# Designing a minibinder against a bacterial DUF2203 family protein

This site on a bacterial DUF2203 family protein asks a binder to cover a nonpolar surface while accommodating the charges around it. Aliphatic and aromatic side chains line its helices and strands, with several arginines and an acidic loop close by. The binder is a helical protein of 64 residues. All structures and outcomes here are model predictions, and experiments could show otherwise.

Target sequence: MGEIVFIGKKRRFTLDEAKQLLPTVRRVTERAIKTVEKVRHKRRSTPKIMDGQQYEEATQAVIGTWAEQIERLGCEPKGLWLVDFDYGDGYYCWRYPEIGLDYSHNYDEGFGGREPIN

Starting binder: MTEKEKKNLIDYLREEFKSIKNPKIVNKAIKKLVDYAESKGGQPHYSLGPLLFDLLDEAKEEDQ

Computed backbone of the complex, before any changes:
Amino acid sequence: MGEIVFIGKKRRFTLDEAKQLLPTVRRVTERAIKTVEKVRHKRRSTPKIMDGQQYEEATQAVIGTWAEQIERLGCEPKGLWLVDFDYGDGYYCWRYPEIGLDYSHNYDEGFGGREPIN
Amino acid sequence: MTEKEKKNLIDYLREEFKSIKNPKIVNKAIKKLVDYAESKGGQPHYSLGPLLFDLLDEAKEEDQ
Repeated sequence: MGEIVFIGKKRRFTLDEAKQLLPTVRRVTERAIKTVEKVRHKRRSTPKIMDGQQYEEATQAVIGTWAEQIERLGCEPKGLWLVDFDYGDGYYCWRYPEIGLDYSHNYDEGFGGREPIN
Repeated sequence: MTEKEKKNLIDYLREEFKSIKNPKIVNKAIKKLVDYAESKGGQPHYSLGPLLFDLLDEAKEEDQ
């Protein structure tokens, strides 16, 4: 099972590797955002057709697909729309729509503890 | 959730609501999201998506 080693296996990135992958992470994330916006628009404009449970299920499906795609790239989806790149001593941290990969935090910290990369 | 996990979640949520001017609106929305997260066992943050988006829409309307 060659694909099993890749699925669920976290990857370690150098800063250069993470920066090279970032455009792909951004495109995957932008696609998910656009799809969620279509679901949110439908819920607002036709609430009799899309009830709360249908809205929740449709939205979670898009988010789940996004999370799987991020994981297949070797990254960790940590929030909407927050992606961490494991570098061996912590995470490089990207949040849409940030243009670059400018922050990091320790393994035991999250978004609130991130610091500029220097 | 631990207090550190809760603080991290709140910090994340405050960034999501940064366009909302009225702090009472923001605090109410964040409390609902944190309570929801605790009822679901906390993680991952992206599981909050549907509720987060609904509360953002409500907050924008109320902040008018």

At the outset, the binder's first helix runs past the target's Asp108, Leu80 and Arg95. Its third helix sets Tyr46, Pro50 and Phe53 against a surface that includes the target's Ile63, Thr59 and Trp81. Each candidate is made from, and compared with, the best design so far, called the reference. Mutations always refer to the binder.

## Glu16Leu/Tyr46Glu

With Glu16Leu/Tyr46Glu, the complex is predicted to be about as stable as before. Leu16 trades a salt bridge to the target's Arg95 for packing against it. Glu46 gives up the tyrosine's broad contact and only grazes the helix around target Ile63. Meanwhile, binder His45 settles against target Gly79 and binder Asp54 pairs with target Arg40, which may compensate. The starting design remains the reference.

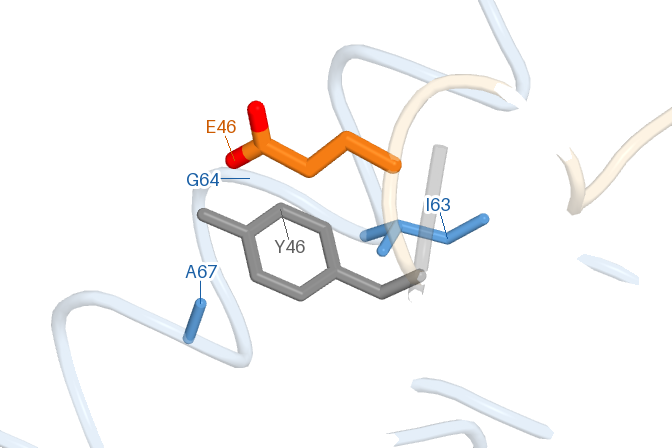
Tyr46Glu near target Ile63, Gly64 and Ala67, with the old binder laid onto the new pose, the old side chain gray, the new one orange and target residues blue. Throughout, dashed lines are the polar contacts of just the one model drawn; the text follows the consensus of the predictions, so the two can differ.

## Glu16Lys/Gly49Lys

The sequence containing Glu16Lys/Gly49Lys is predicted to bind much more loosely. It has no reliable placement, so any explanation rests on the reference. There, binder Glu16 pairs with target Arg95, which a lysine could repel. Binder Gly49 lies close to target Ile63 and Leu80, where a long, charged side chain may not fit.

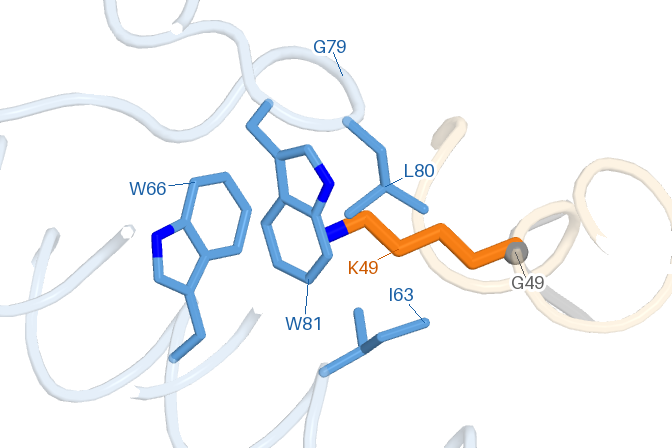
Gly49Lys laid onto the earlier design's pose, beside target Ile63, Trp66, Gly79, Leu80 and Trp81.

## Lys4Asn/Tyr46Lys

Lys4Asn/Tyr46Lys is likely to be detrimental to binding, and the modelled pose is uncertain. Asn4 cannot reproduce the lysine's salt bridge to target Asp108, while Lys46 replaces a ring that covers target Ile63, Trp66 and Pro77. Either loss could contribute.

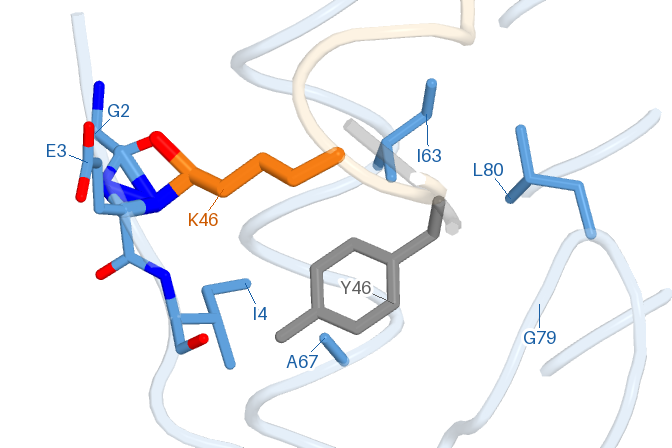
Tyr46Lys with target residues including Ile63, Ala67, Gly79 and Leu80.

## Gly49Val/Asp54Met

If the binder acquires Gly49Val/Asp54Met, the complex is expected to be far less stable. No convincing pose emerges. Met54 removes an acid that rests on target Tyr55, near the helical arginines. Val49 adds branched bulk beside target Ile63 and Leu80. Since both lysine and valine at this position accompany large setbacks, space may be tight, though neither is tested alone.

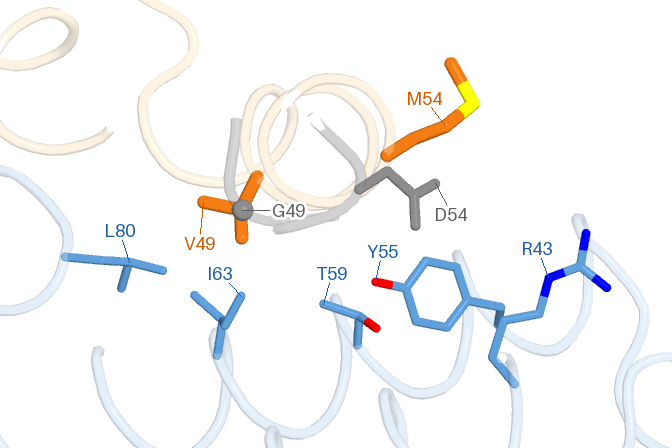
Gly49Val/Asp54Met with target Arg43, Tyr55, Thr59, Ile63 and Leu80.

## Glu15Asp/Ser47Lys

The sequence carrying Glu15Asp/Ser47Lys is predicted to bind more tightly. Asp15 keeps the salt bridge to target Arg95 and the contact with target Phe111, although it no longer packs against the arginine. Lys47 retains the backbone hydrogen bond to target Gln60. A shorter acid might pay less to be held in place, but the contacts do not clearly explain the gain. This candidate becomes the reference.

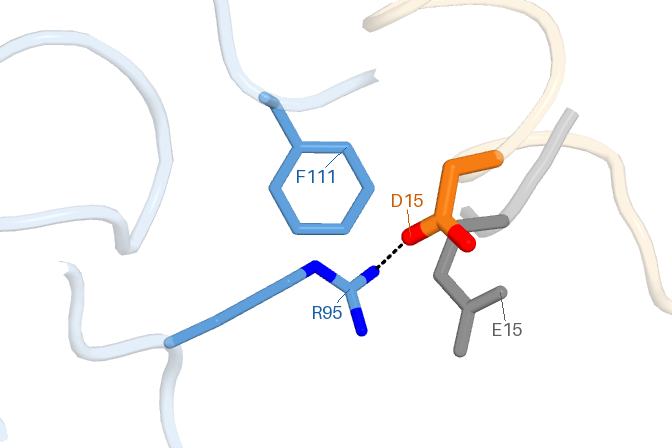
Glu15Asp beside target Arg95 and Phe111.

## Asn8Tyr/Lys47Leu/Pro50Ala

Relative to the new reference, Asn8Tyr/Lys47Leu/Pro50Ala probably harms binding. Tyr8 packs against target Lys78 and Gly110, where the asparagine made little contact. However, Leu47 loses the hydrogen bond to target Gln60, and Ala50 keeps only the proline's packing with target Tyr55 and Thr59. Binder Asp54 also loses a salt bridge to target Arg43. The losses along the third helix seem to outweigh the new aromatic contact.

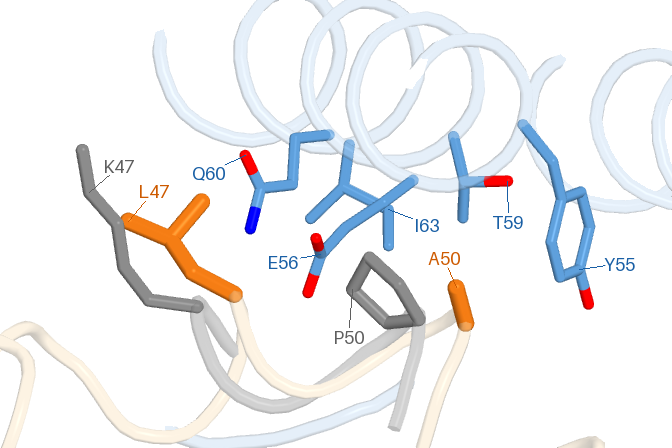
Pro50Ala and Lys47Leu with target Tyr55, Glu56, Thr59, Gln60 and Ile63.

## Lys18Arg/His45Phe

With Lys18Arg/His45Phe, the modelled complex becomes more stable. His45 donates or accepts a hydrogen bond at the backbone of target Lys78, whereas Phe45 spreads over target Trp66 and the strand from Pro77 to Leu80, partly taking over from binder Tyr46. A nonpolar ring plausibly suits that surface. Arg18, like the lysine, leaves a positive charge near target Arg95, and binder Asp15 gains packing on that arginine. Both mutations pass into the reference.

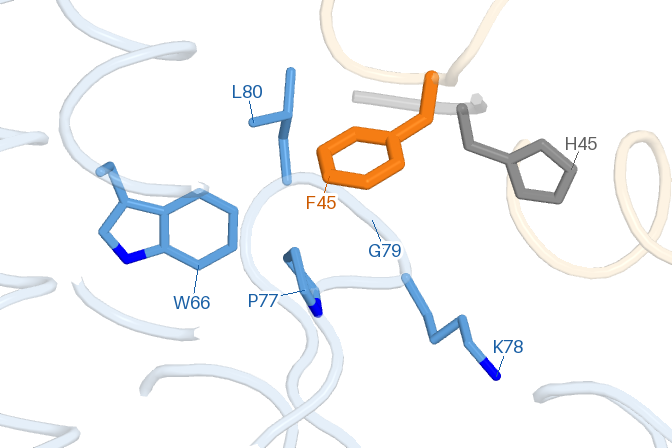
His45Phe against target Trp66, Pro77, Lys78, Gly79 and Leu80.

## Asn8Ser/Tyr12Val/Phe45Ala

The sequence containing Asn8Ser/Tyr12Val/Phe45Ala is predicted to bind about as tightly as the reference, which stays in place. Ser8 has no lasting contact, and Val12 and Ala45 only brush the target strand that the rings covered. Binder Glu16 takes over Tyr12's hydrogen bond to the backbone of target Leu80, and binder Lys4 pairs with target Asp108. These substitute contacts may explain why neither ring appears indispensable.

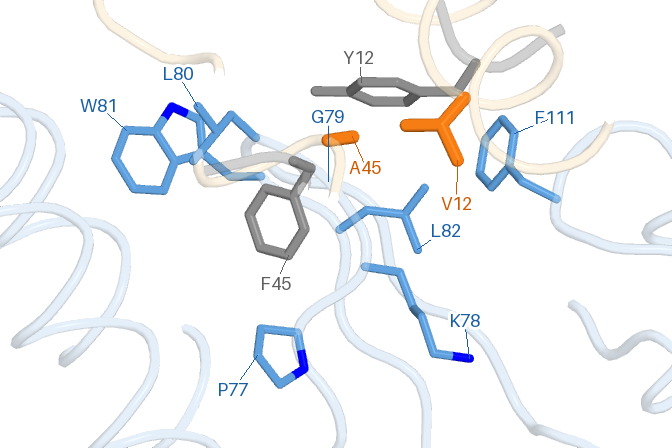
Phe45Ala and Tyr12Val with target Pro77 through Leu82 and Phe111.

## Tyr46Trp/Lys47Arg

Tyr46Trp/Lys47Arg is likely to be neutral for binding and is not carried forward. Trp46 keeps the contact with target Ile63 and extends to Ala67. Arg47 preserves the hydrogen bond to target Gln60, as expected for a bond made through the binder's backbone. The larger ring fits without an evident benefit.

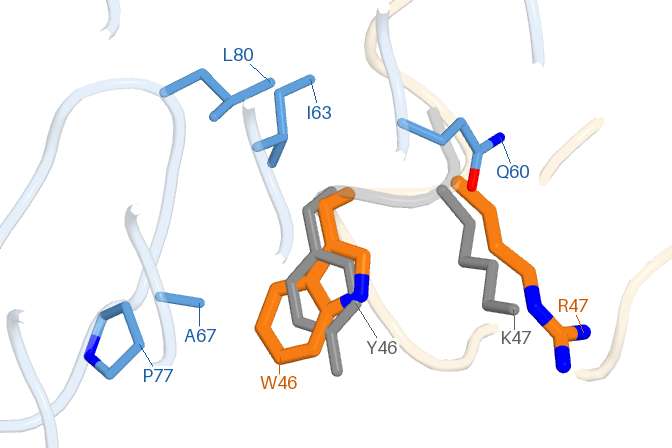
Tyr46Trp/Lys47Arg with target Gln60, Ile63, Ala67, Pro77 and Leu80.

## Glu16Gln/Arg18Lys/Pro50Ala

Should the binder take on Glu16Gln/Arg18Lys/Pro50Ala, the complex is expected to be roughly as stable as before. Gln16 forms a hydrogen bond to the backbone of target Leu80, which the glutamate only skims, and Lys18 stays near target Arg95. Ala50 packs against target Tyr55, Glu56 and Thr59, but loses the proline's contact with Gln60 and its backbone bond to Tyr55. Alanine is therefore tolerable here, perhaps helped by Gln16. The reference is unchanged.

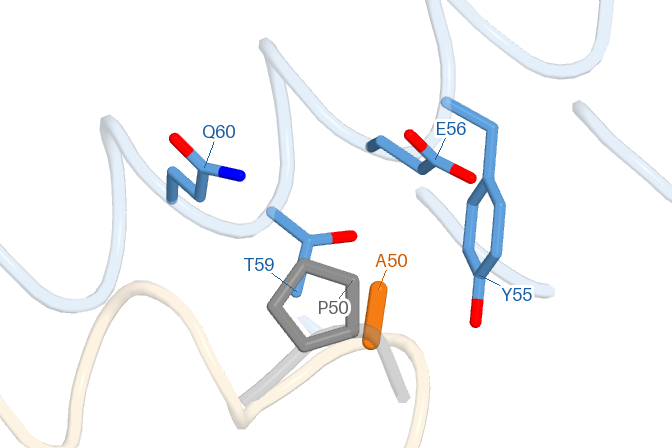
Pro50Ala beside target Tyr55, Glu56, Thr59 and Gln60.

## Phe45Asp/Pro50Arg

The sequence with Phe45Asp/Pro50Arg is predicted to bind far more loosely and cannot be placed with confidence. Asp45 puts a carboxylate where a ring covered target Trp66 and Pro77. Arg50 brings a long cation into the proline's close fit between target Tyr55 and Gln60. Both positions accept alanine in other candidates, so added charge or bulk is a likelier cause than lost contact alone.

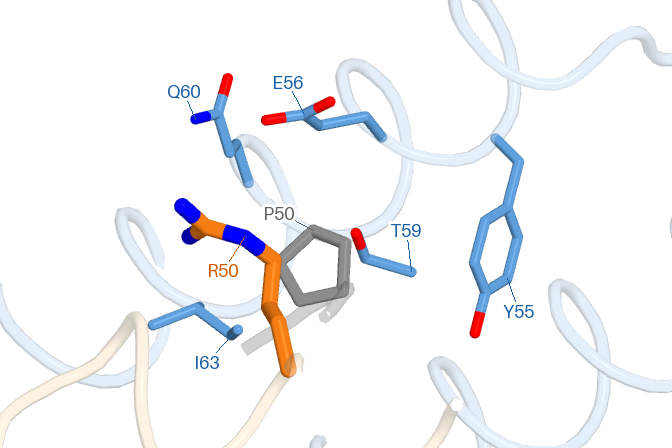
Pro50Arg with target Tyr55, Glu56, Thr59, Gln60 and Ile63.

## Asp15Glu/Leu52Ile

Asp15Glu/Leu52Ile is likely to be strongly detrimental to binding. Glu15 still pairs with target Arg95 but loses contact with Phe111, and binder Asp11 comes away from target Gly112. Ile52, like the leucine, hardly reaches target Leu80. The result agrees with the earlier gain that accompanied Asp15, but these modest contact changes do not explain its size. Isoleucine's branching could also disturb the binder's own helix.

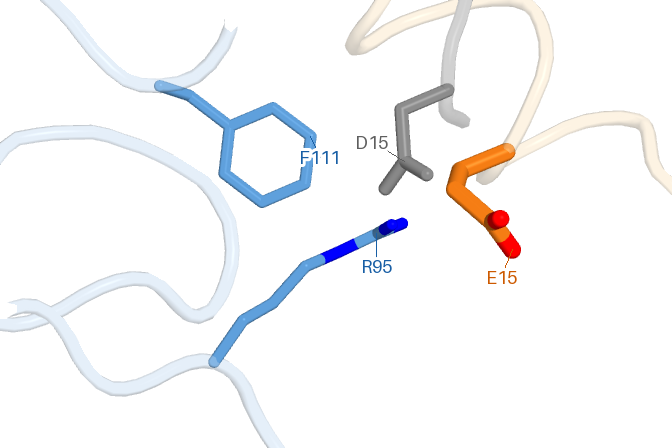
Asp15Glu beside target Arg95 and Phe111.

## Pro50Ile/Phe53Ala

With Pro50Ile/Phe53Ala, the complex is predicted to be much less stable. Ala53 keeps a backbone hydrogen bond to target Arg40 but loses the ring's packing against target Val36, Arg40, Thr59 and Trp81. Ile50 touches target Thr59 and Ile63, abandoning Tyr55, Glu56 and Gln60. Emptying a largely nonpolar pocket while disturbing the neighbouring helical contact is a plausible cause.

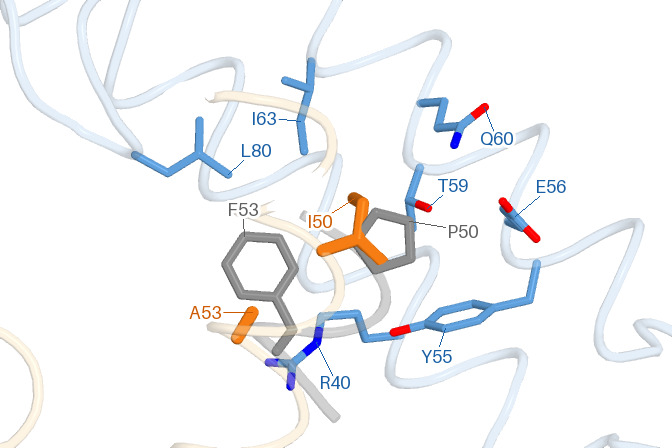
Pro50Ile/Phe53Ala with target residues including Arg40, Tyr55, Thr59, Ile63 and Leu80.

## Tyr12Pro/Pro50Gln/Asp54Lys

The sequence carrying Tyr12Pro/Pro50Gln/Asp54Lys is expected to bind much more loosely, and its pose is unresolved. Pro12 may break the first helix, besides removing the tyrosine's hydrogen bond to target Leu80. Gln50 replaces a compact ring with a flexible polar chain. Lys54 reverses a charge that pairs with target Arg40 and Arg43. Any of these could be damaging.

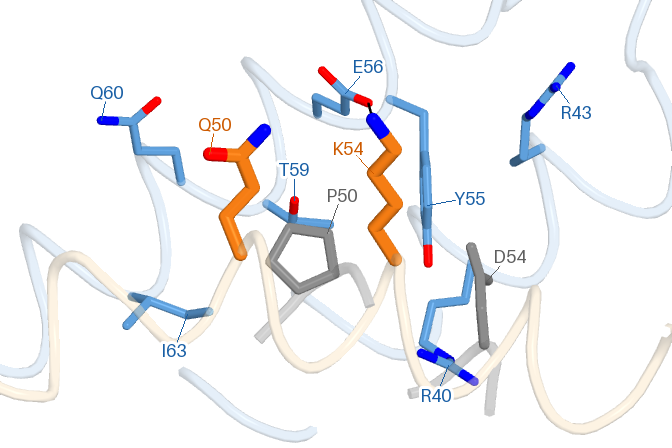
Pro50Gln and Asp54Lys with target residues including Arg40, Arg43, Tyr55 and Gln60.

## Phe45Ser/Tyr46Trp/Phe53Leu

Phe45Ser/Tyr46Trp/Phe53Leu probably weakens binding relative to the reference. Ser45 hydrogen-bonds to the backbone of target Lys78, while Trp46 covers target Pro77 and Gly79 in place of Phe45. Leu53 packs against target Arg40 but falls short of Val36, Thr59 and Trp81. Because Trp46 and a small residue at 45 each appear in neutral candidates, the underfilled pocket is the leading suspect.

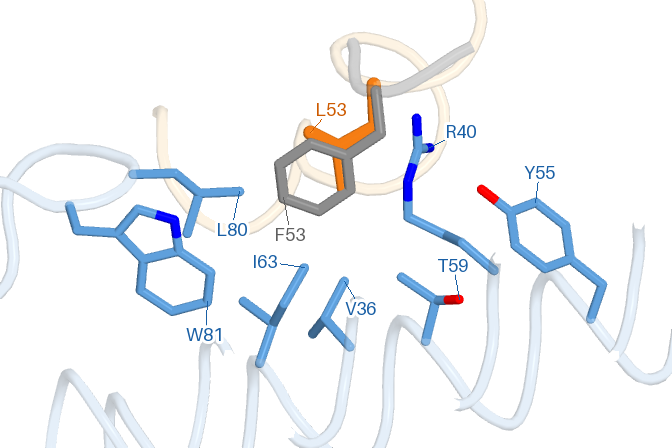
Phe53Leu among target Val36, Arg40, Tyr55, Thr59, Ile63, Leu80 and Trp81.

## Asn8Lys/Ser39Lys/Gly42Lys

Once the binder acquires Asn8Lys/Ser39Lys/Gly42Lys, the complex is predicted to be far more stable. Where Asn8 skims the target's acidic loop, Lys8 hydrogen-bonds to the backbone of Asp108 and packs against Glu109. Binder Lys4 loses its own bond to that backbone, and binder Tyr46 regains target Pro77, Gly79 and Leu80.

Positions 39 and 42 make no persistent target contact before or after, though lysines there could affect the binder's shape or long-range electrostatics. Lys8 offers the most direct explanation, but its share cannot be separated. All three mutations enter the reference.

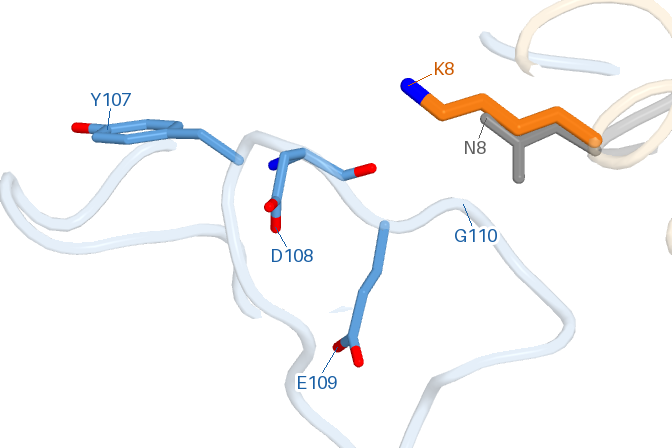
Asn8Lys beside target Tyr107, Asp108, Glu109 and Gly110.

## Tyr36Lys/Phe53Trp

The sequence containing Tyr36Lys/Phe53Trp is predicted to bind far more loosely. Binder Lys36 loses the tyrosine's glancing contact with target Glu56. Trp53 still occupies the pocket but touches target Ile63 instead of Thr59, while binder Tyr46 yields target Pro77 and Gly79 to binder Phe45. The larger ring may shift the helix, although losing Tyr36 could also affect the binder's fold.

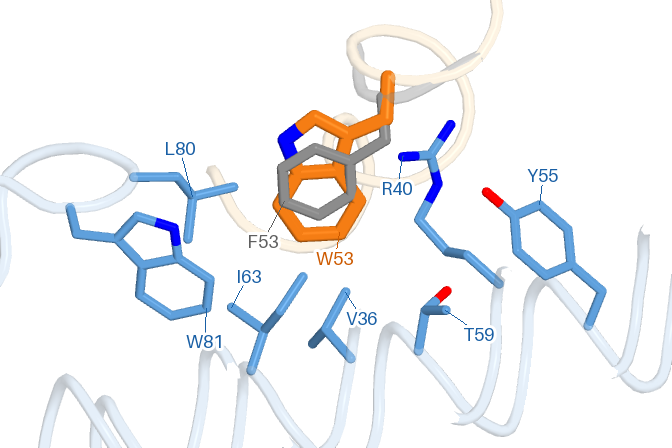
Phe53Trp among target Val36, Arg40, Tyr55, Thr59, Ile63, Leu80 and Trp81.

## Asp15Asn/Arg18Lys

Asp15Asn/Arg18Lys is likely to be unfavorable for binding. Asn15 still touches target Phe111 but loses both its salt bridge and its packing with target Arg95. Lys18 stays near that arginine without packing against it as Arg18 does. Removing the acid presumably leaves the neighbouring positive charges less well offset.

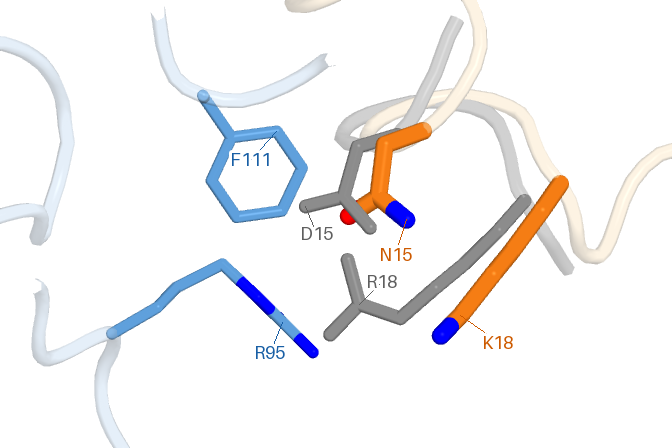
Asp15Asn/Arg18Lys with target Arg95 and Phe111.

## Arg18Lys/Tyr46Glu

With Arg18Lys/Tyr46Glu, the complex is expected to be much less stable. Lys18 again gives up packing on target Arg95. Glu46 retains target Ile63 and Ala67 but loses Trp66, Pro77, Gly79 and Leu80, a patch that binder Phe45 partly takes over. Binder Phe53 also loses target Leu80. Each mutation appears earlier in a neutral candidate, so the cost probably depends on the surrounding sequence or on their combination.

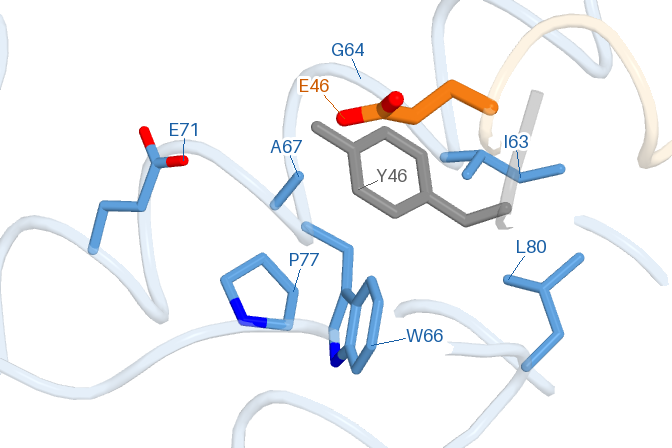
Tyr46Glu with target Ile63, Gly64, Trp66, Ala67, Glu71, Pro77 and Leu80.

## What the predictions favor

The best design carries Asn8Lys/Glu15Asp/Lys18Arg/Ser39Lys/Gly42Lys/His45Phe/Ser47Lys. It is predicted to bind far better than the starting design, with a confidently modelled interface.

Final binder: MTEKEKKKLIDYLRDEFRSIKNPKIVNKAIKKLVDYAEKKGKQPFYKLGPLLFDLLDEAKEEDQ

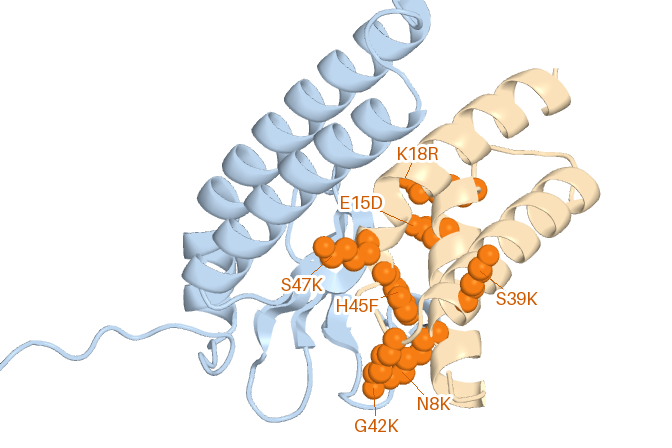
The final complex, with the target pale blue, the binder pale orange and side chains that differ from the start as orange spheres.

These preferences are inferred from mutations tested in combination. On the binder's third helix, the predictions favor phenylalanine at 53, filling the pocket formed by target Val36, Arg40, Thr59, Leu80 and Trp81. Smaller and larger replacements all accompany losses. Position 50 suits a compact residue against target Tyr55 and Thr59, with proline making fuller contact than alanine. An aromatic residue at 45 or 46 can cover the patch around target Trp66 and Pro77, and Tyr46 does so in the final design.

Around this core, the favored designs match the target's charges. Binder Asp54 and Asp57 meet target Arg43 and Arg40, and the short acid Asp15 meets target Arg95. Binder Lys4 and Lys8 face the target's acidic Asp108 and Glu109. Binder Tyr12 hydrogen-bonds to the backbone of target Leu80, though a residue at 16 can fill that role.

The predictions argue against enlarging binder Gly49, placing long or branched side chains at 50, putting proline at 12, and removing the acids at 15 or 54. Charged residues at 45 or 46 are also risky, particularly once the rest of the interface has been refined.